Nanobody variants against a bacterial DUF1499 protein

An arginine projects from a helix of the target, a bacterial DUF1499 domain-containing protein, beside a strand where the nanobody sits. Every structure and binding verdict here comes from computation, with no experiment behind it.

Target sequence: MFNFSGTRPTNLGVKDGKLTACPGTPNCVNSQSSNNQFKIDPLPAVAISTLRKVIESMERTTIIEATDNYLYAEFKTPLMGYVDDVEFYLDPNENVLHVRSASRLGKSDLGLNRKRVEQIRAKLK

Starting nanobody: EVKLVESGGGLVQPGGSLRLSCAASGFTFSQVSMAWYRQTPGKQRDLVADIFIGGNTFYGDSVKGRFTISRDNTKNTVYLQMNSLKPEDTAVYYCTAPSPYFSGGGGGGRSWGQGTQVTVSS

Numbering runs sequentially along each chain, without an antibody scheme. That arginine, target Arg52, initially meets binder Tyr37, Leu47, Asp50 and Phe58. Every replacement is made in the binder, on the best design so far, called the baseline.

1. Q: What comes of aspartate 50 to tryptophan and glycine 106 to leucine? Asp50 in CDR2 forms a salt bridge with target Arg52, while Gly106 in CDR3 grazes target Glu56 and Ser57. A: The pair is computed to be unfavorable, and no reliable pose emerges. Losing the charge pairing is a plausible cause, though neither replacement is tested alone.

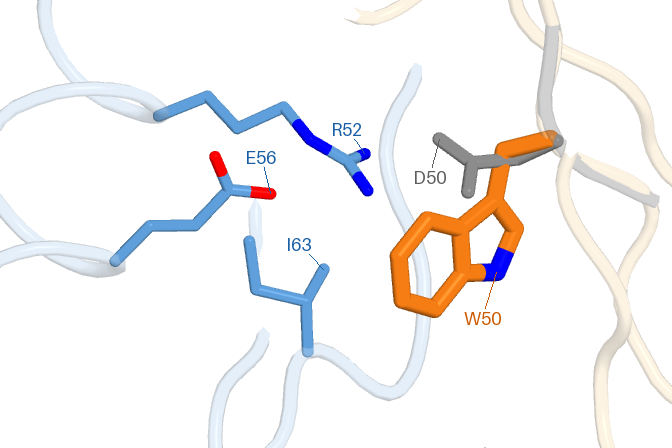
Aspartate 50 (gray) to tryptophan (orange), overlaid on the baseline pose, with target Arg52, Glu56 and Ile63 in blue. Throughout, dashed lines are the polar contacts of just the one model drawn; the discussion ignores those that don't recur across predictions.

2. Q: What about isoleucine 53 to glutamate and glycine 105 to histidine? Ile53 in CDR2 brushes target Arg8, and Gly105 in CDR3 skims target Ser57, Met58 and Glu59. A: This is predicted to diminish binding. The nanobody cannot be placed with confidence, and such faint original contacts do not explain why.

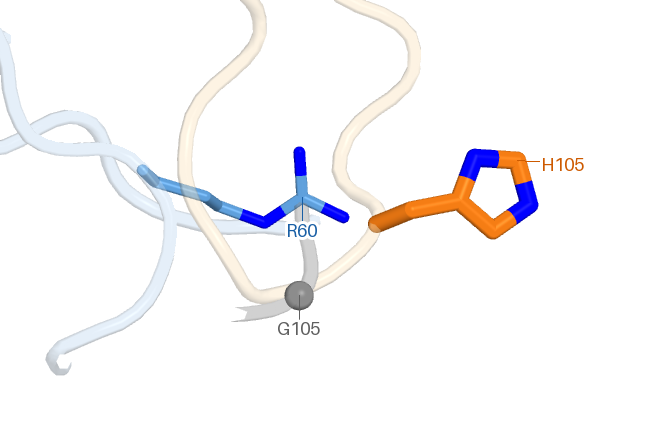
Glycine 105 to histidine on the baseline pose, with target Arg60.

3. Q: How do proline 100 to methionine and glycine 106 to lysine fare in CDR3? Pro100 has no steady partner, and Gly106 grazes target Glu56 and Ser57. A: Predicted binding is essentially unchanged, so the baseline stays. In a shifted pose, Met100 rests against target Arg60, Thr61, Thr62 and Lys76, Lys106 brushes target Arg60, and binder Tyr101 hydrogen-bonds to target Glu74. These gains may be offset as binder Arg110 nears the likewise positive target Arg52 and binder Phe58 leaves target Ser49.

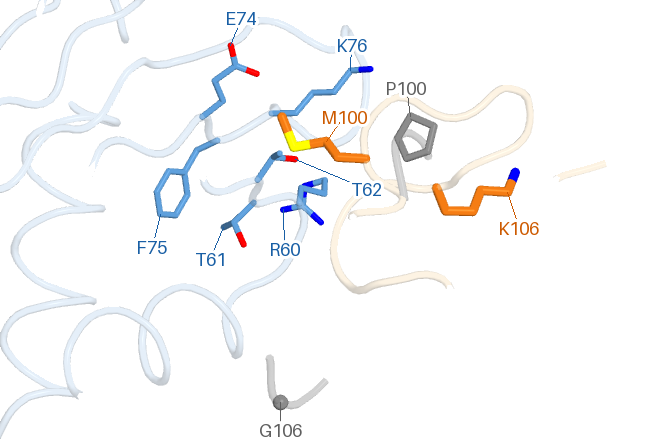
Proline 100 to methionine and glycine 106 to lysine in the new pose, with target Arg60, Thr62 and Lys76.

4. Q: What follows from glycine 106 to tyrosine and glycine 107 to serine? Both CDR3 glycines lightly touch the target around Glu56. A: The variant is computed to be unfavorable and lacks a dependable pose. The loop may need flexibility or have little room at position 106.

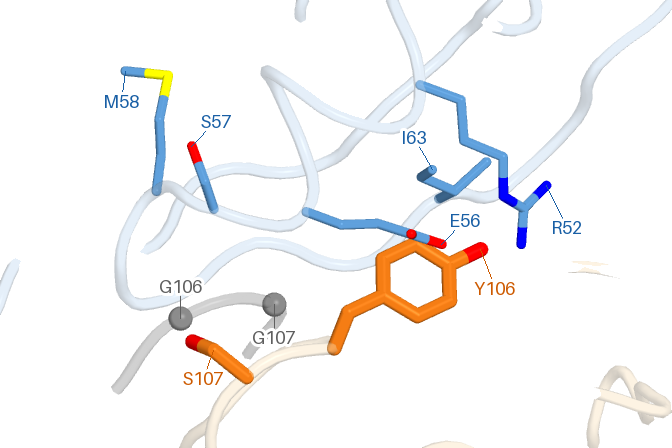
Glycine 106 to tyrosine and glycine 107 to serine on the baseline pose, with target Glu56 and Ser57.

5. Q: What of aspartate 50 to glutamate with phenylalanine 58 to isoleucine? In CDR2, Asp50 pairs with target Arg52, and Phe58 lies against target Ile48, Ser49, Arg52, Ala66 and Thr67. A: Together they are predicted to diminish binding, leaving the pose uncertain. Glutamate keeps the charge, so suspicion falls on losing the broad ring that spans helix and strand.

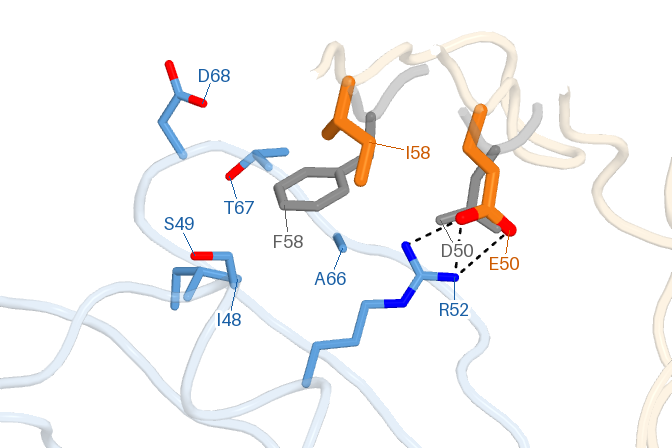
Phenylalanine 58 to isoleucine and aspartate 50 to glutamate, with target Ile48, Arg52 and Ala66.

6. Q: And phenylalanine 58 to serine with glycine 108 to tyrosine? Phe58 covers that same patch, while Gly108 in CDR3 brushes target Thr61. A: The combination is computed to be unfavorable. No trustworthy pose results, perhaps because small, polar serine cannot cover the surface the ring did.

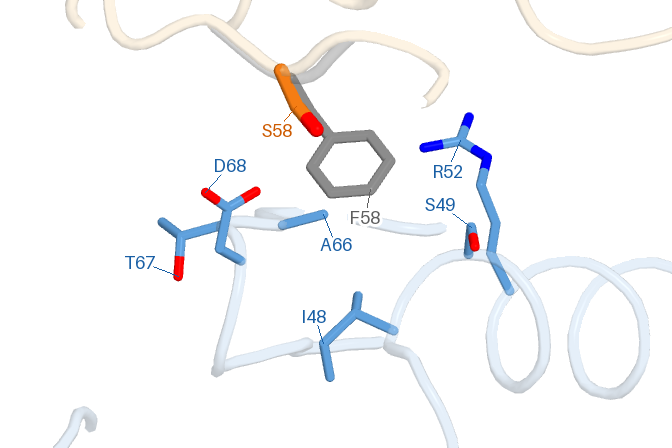
Phenylalanine 58 to serine on the baseline pose, with target Ile48, Arg52 and Ala66.

7. Q: How about phenylalanine 58 to leucine and serine 103 to phenylalanine? Phe58 spans the target's helix and strand, and Ser103 in CDR3 leans on target Arg60. A: The replacements are predicted to diminish binding, with no clear placement. Hydrophobicity alone may not substitute for a flat ring at 58, although bulk at 103 could also matter.

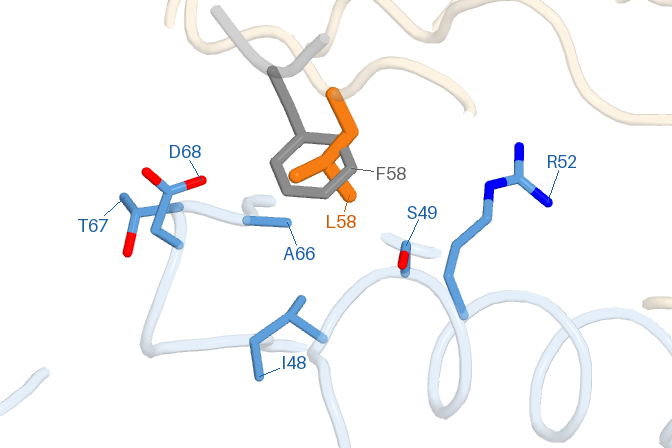
Phenylalanine 58 to leucine, with target Ser49, Arg52 and Thr67.

8. Q: What do glutamine 31 to arginine and aspartate 50 to arginine do? Gln31 in CDR1 has no lasting contact, while Asp50 pairs with target Arg52. A: The result is computed to be unfavorable, and the pose is unresolved. Arginine at 50 probably turns an attraction into a repulsion.

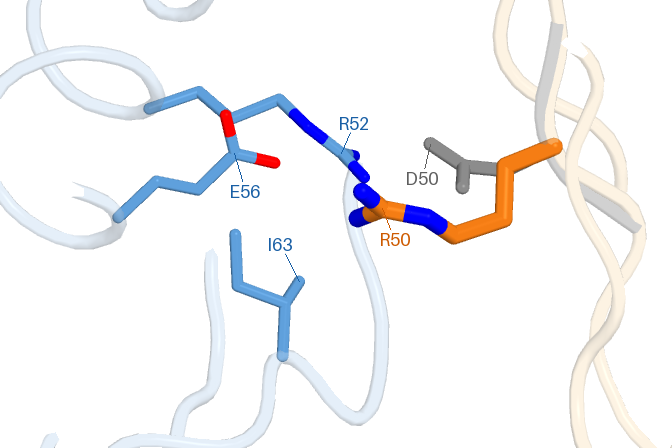
Aspartate 50 to arginine on the baseline pose, with target Arg52 and Glu56.

9. Q: What happens with glutamine 31 to lysine in CDR1 and serine 99 to glycine in CDR3? Neither original residue steadily touches the target. A: This pair is predicted to diminish binding. It yields no reliable pose, and the contacts offer no explanation.

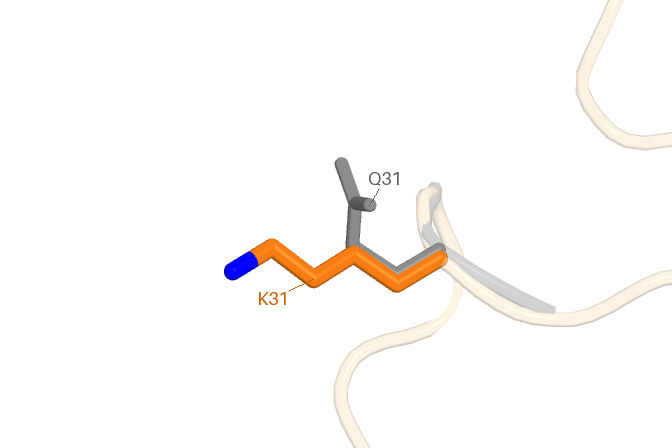
Glutamine 31 to lysine on the baseline pose, with no target residue close enough to draw.

10. Q: How do serine 33 to isoleucine and phenylalanine 52 to leucine fare? Ser33 in CDR1 grazes target Ile63, and Phe52 in CDR2 lies along the target strand from Ile63 to Ala66. A: They are computed to be unfavorable, with the docking left in doubt. Leucine may cover the strand less well than a ring, or Ile33 may crowd it.

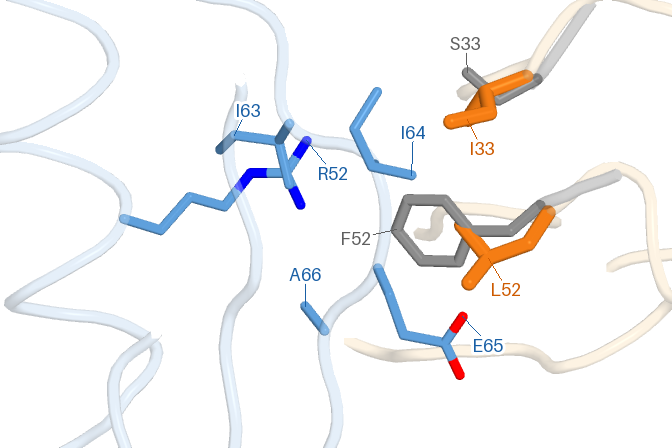
Phenylalanine 52 to leucine and serine 33 to isoleucine on the baseline pose, with target Ile63 through Ala66.

11. Q: What about phenylalanine 52 to arginine and tyrosine 101 to glutamine? Phe52 covers that strand, and Tyr101 in CDR3 just reaches target Met1. A: The variant is predicted to diminish binding and has no convincing pose. A flexible, charged side chain likely suits this partly nonpolar surface poorly.

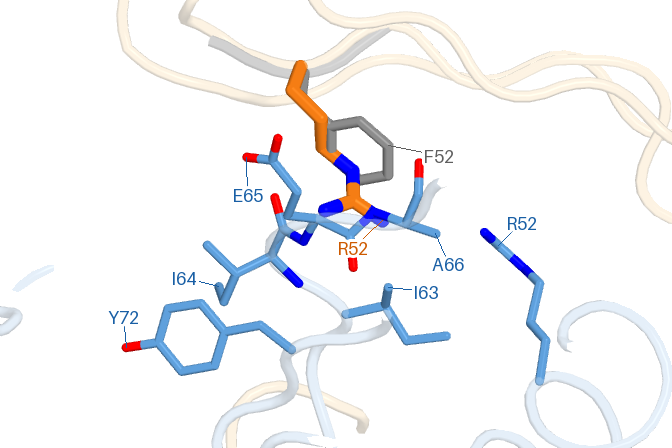
Phenylalanine 52 to arginine on the baseline pose, with target Ile63 through Ala66.

12. Q: What comes of valine 32 to tryptophan and asparagine 56 to arginine? Val32 in CDR1 has no regular partner, while Asn56 in CDR2 hydrogen-bonds to target Glu65. A: The change is computed to be unfavorable, and placement is uncertain. Arginine could in principle pair with glutamate, but it may be too long here, or tryptophan may distort CDR1.

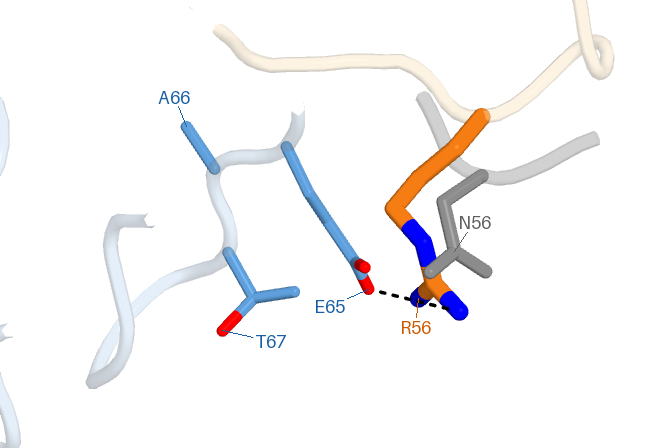
Asparagine 56 to arginine, with target Glu65, Ala66 and Thr67.

13. Q: What of aspartate 50 to glutamate with glycine 107 to histidine? Asp50 pairs with target Arg52, and Gly107 skims target Glu56 and Thr61. A: This is predicted to boost binding and becomes the baseline. Glu50 keeps the salt bridge, His107 grazes target Glu56, and binder Phe102 now meets target Lys76. Either replacement could be responsible, but glutamate's acceptance here points to Ile58 as the trouble in variant 5.

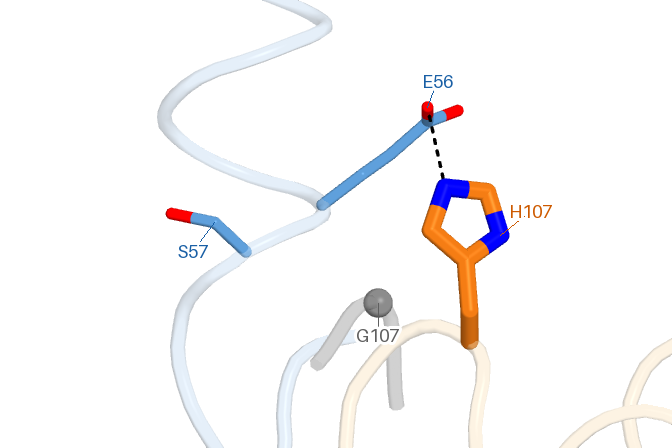
Glycine 107 to histidine, with target Glu56 and Ser57.

14. Q: And phenylalanine 102 to tyrosine with glycine 104 to glutamate? In CDR3, Phe102 rests on target Arg60 and Lys76, and Gly104 shares a backbone hydrogen bond with that arginine. A: Computed binding stays about level, so neither is kept. Tyr102 lies against target Arg60 and hydrogen-bonds to its backbone, while Glu104 approaches the negative target Glu59. The new bond and the repulsion may cancel.

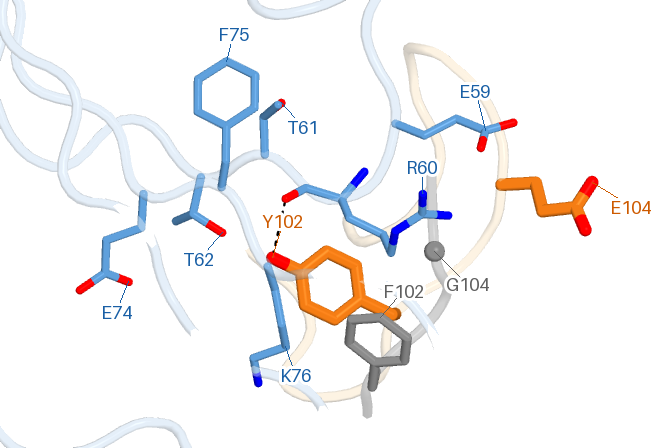
Phenylalanine 102 to tyrosine and glycine 104 to glutamate, with target Glu59, Arg60 and Lys76.

15. Q: What do glutamate 50 to leucine and glycine 104 to leucine do? Glu50 pairs with target Arg52, and Gly104 bonds to the backbone of target Arg60. A: They are predicted to diminish binding sharply, and no credible pose remains. Leucine cannot form the salt bridge, a likely cost, and may also disturb the loop at 104.

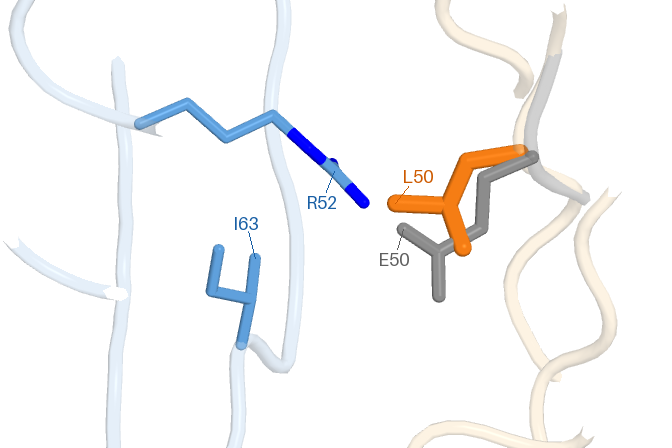
Glutamate 50 to leucine on the baseline pose, with target Arg52 and Ile63.

16. Q: How about glycine 54 to serine and phenylalanine 102 to asparagine? Gly54 in CDR2 makes no steady contact, whereas Phe102 rests on target Arg60 and Lys76. A: The pair is computed to be favorable, and both enter the baseline. Ser54 hydrogen-bonds to target Glu65, while Asn102 has no lasting partner. A hydroxyl meeting a carboxylate seems the likelier source of the gain.

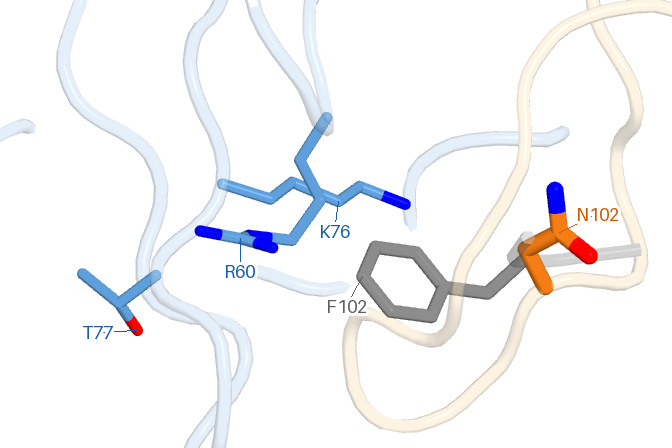
Phenylalanine 102 to asparagine, with target Arg60, Lys76 and Thr77.

17. Q: What follows from proline 100 to glycine and asparagine 102 to phenylalanine? Pro100 now brushes target Phe4, and Asn102 has no steady contact. A: The variant is predicted to boost binding and takes over as baseline. Neither new residue holds a contact, but the pose shifts: binder His107 settles against target Arg60, Thr61 and Thr62, and in this pose hydrogen-bonds to target Glu74. Exchanging rigid proline for glycine may let CDR3 rearrange.

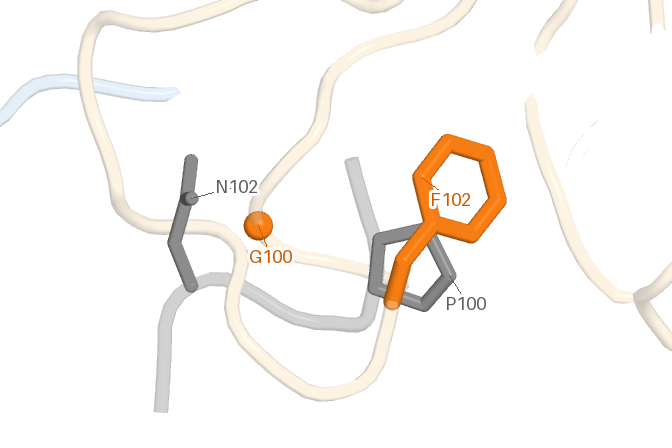
Asparagine 102 to phenylalanine and proline 100 to glycine in the new pose, with no target residue close enough to draw.

18. Q: What happens with phenylalanine 58 to isoleucine and histidine 107 to glutamine? Phe58 spans helix and strand, while His107 touches target Arg60, Thr61, Thr62, Glu74 and Lys76. A: This is computed to be strongly unfavorable. In a shifted pose, Ile58 only grazes target Arg52 and Ala66, and Gln107 lies against target Glu59. Binder Tyr37, Leu47 and Phe52 lose their respective contacts with target Glu56, Arg52 and Ile63, and new contacts from binder Gln31, Asn56 and Tyr101 do not compensate. Both rings probably help seat the nanobody.

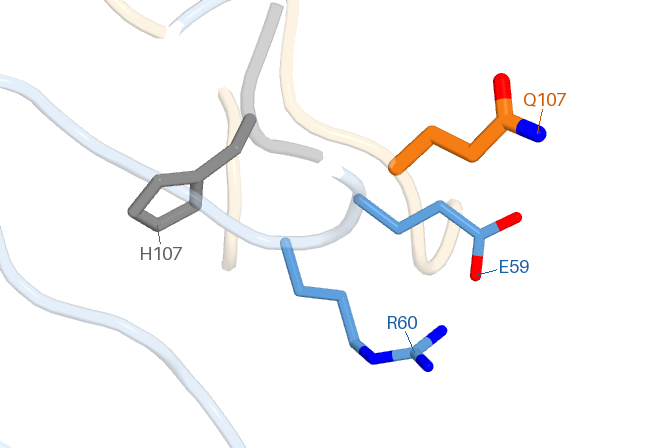
Histidine 107 to glutamine in the new pose, with target Glu59 and Arg60.

The best design is variant 17, predicted to bind far better than the start. It carries aspartate 50 to glutamate, glycine 54 to serine, proline 100 to glycine and glycine 107 to histidine, with Phe102 restored.

Final nanobody: EVKLVESGGGLVQPGGSLRLSCAASGFTFSQVSMAWYRQTPGKQRDLVAEIFISGNTFYGDSVKGRFTISRDNTKNTVYLQMNSLKPEDTAVYYCTAPSGYFSGGGHGGRSWGQGTQVTVSS

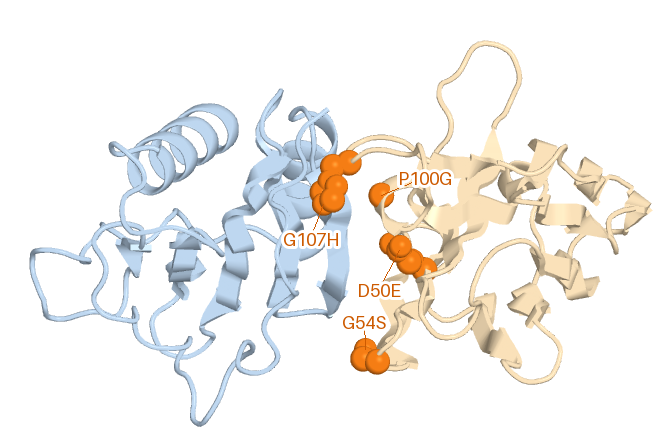
The final complex, with the target pale blue, the binder pale orange and side chains that differ from the start as orange spheres.

The predictions favor an interface built around CDR2: an acidic side chain at 50 facing target Arg52, phenylalanine at 52 along the strand, and phenylalanine at 58 between strand and helix. Small polar residues at 54 and 56 supply hydrogen bonds to target Glu65. Framework residues Tyr37, Leu47, Asp61 and Lys64 add support, meeting target Glu56, Arg52, Ser49 and Asp68 respectively. In CDR3, the favored arrangement combines glycine at 100 with histidine at 107, which reaches target Glu74, while binder Pro98 and the Gly108 backbone meet target Thr62 and Thr61.

The predictions argue against nonpolar or positive residues at 50, giving up the rings at 52 and 58, and, more tentatively, arginine at 56 or glutamine at 107. Because replacements always come in pairs, each preference is an inference, best supported where it recurs, at binder positions 50, 52 and 58.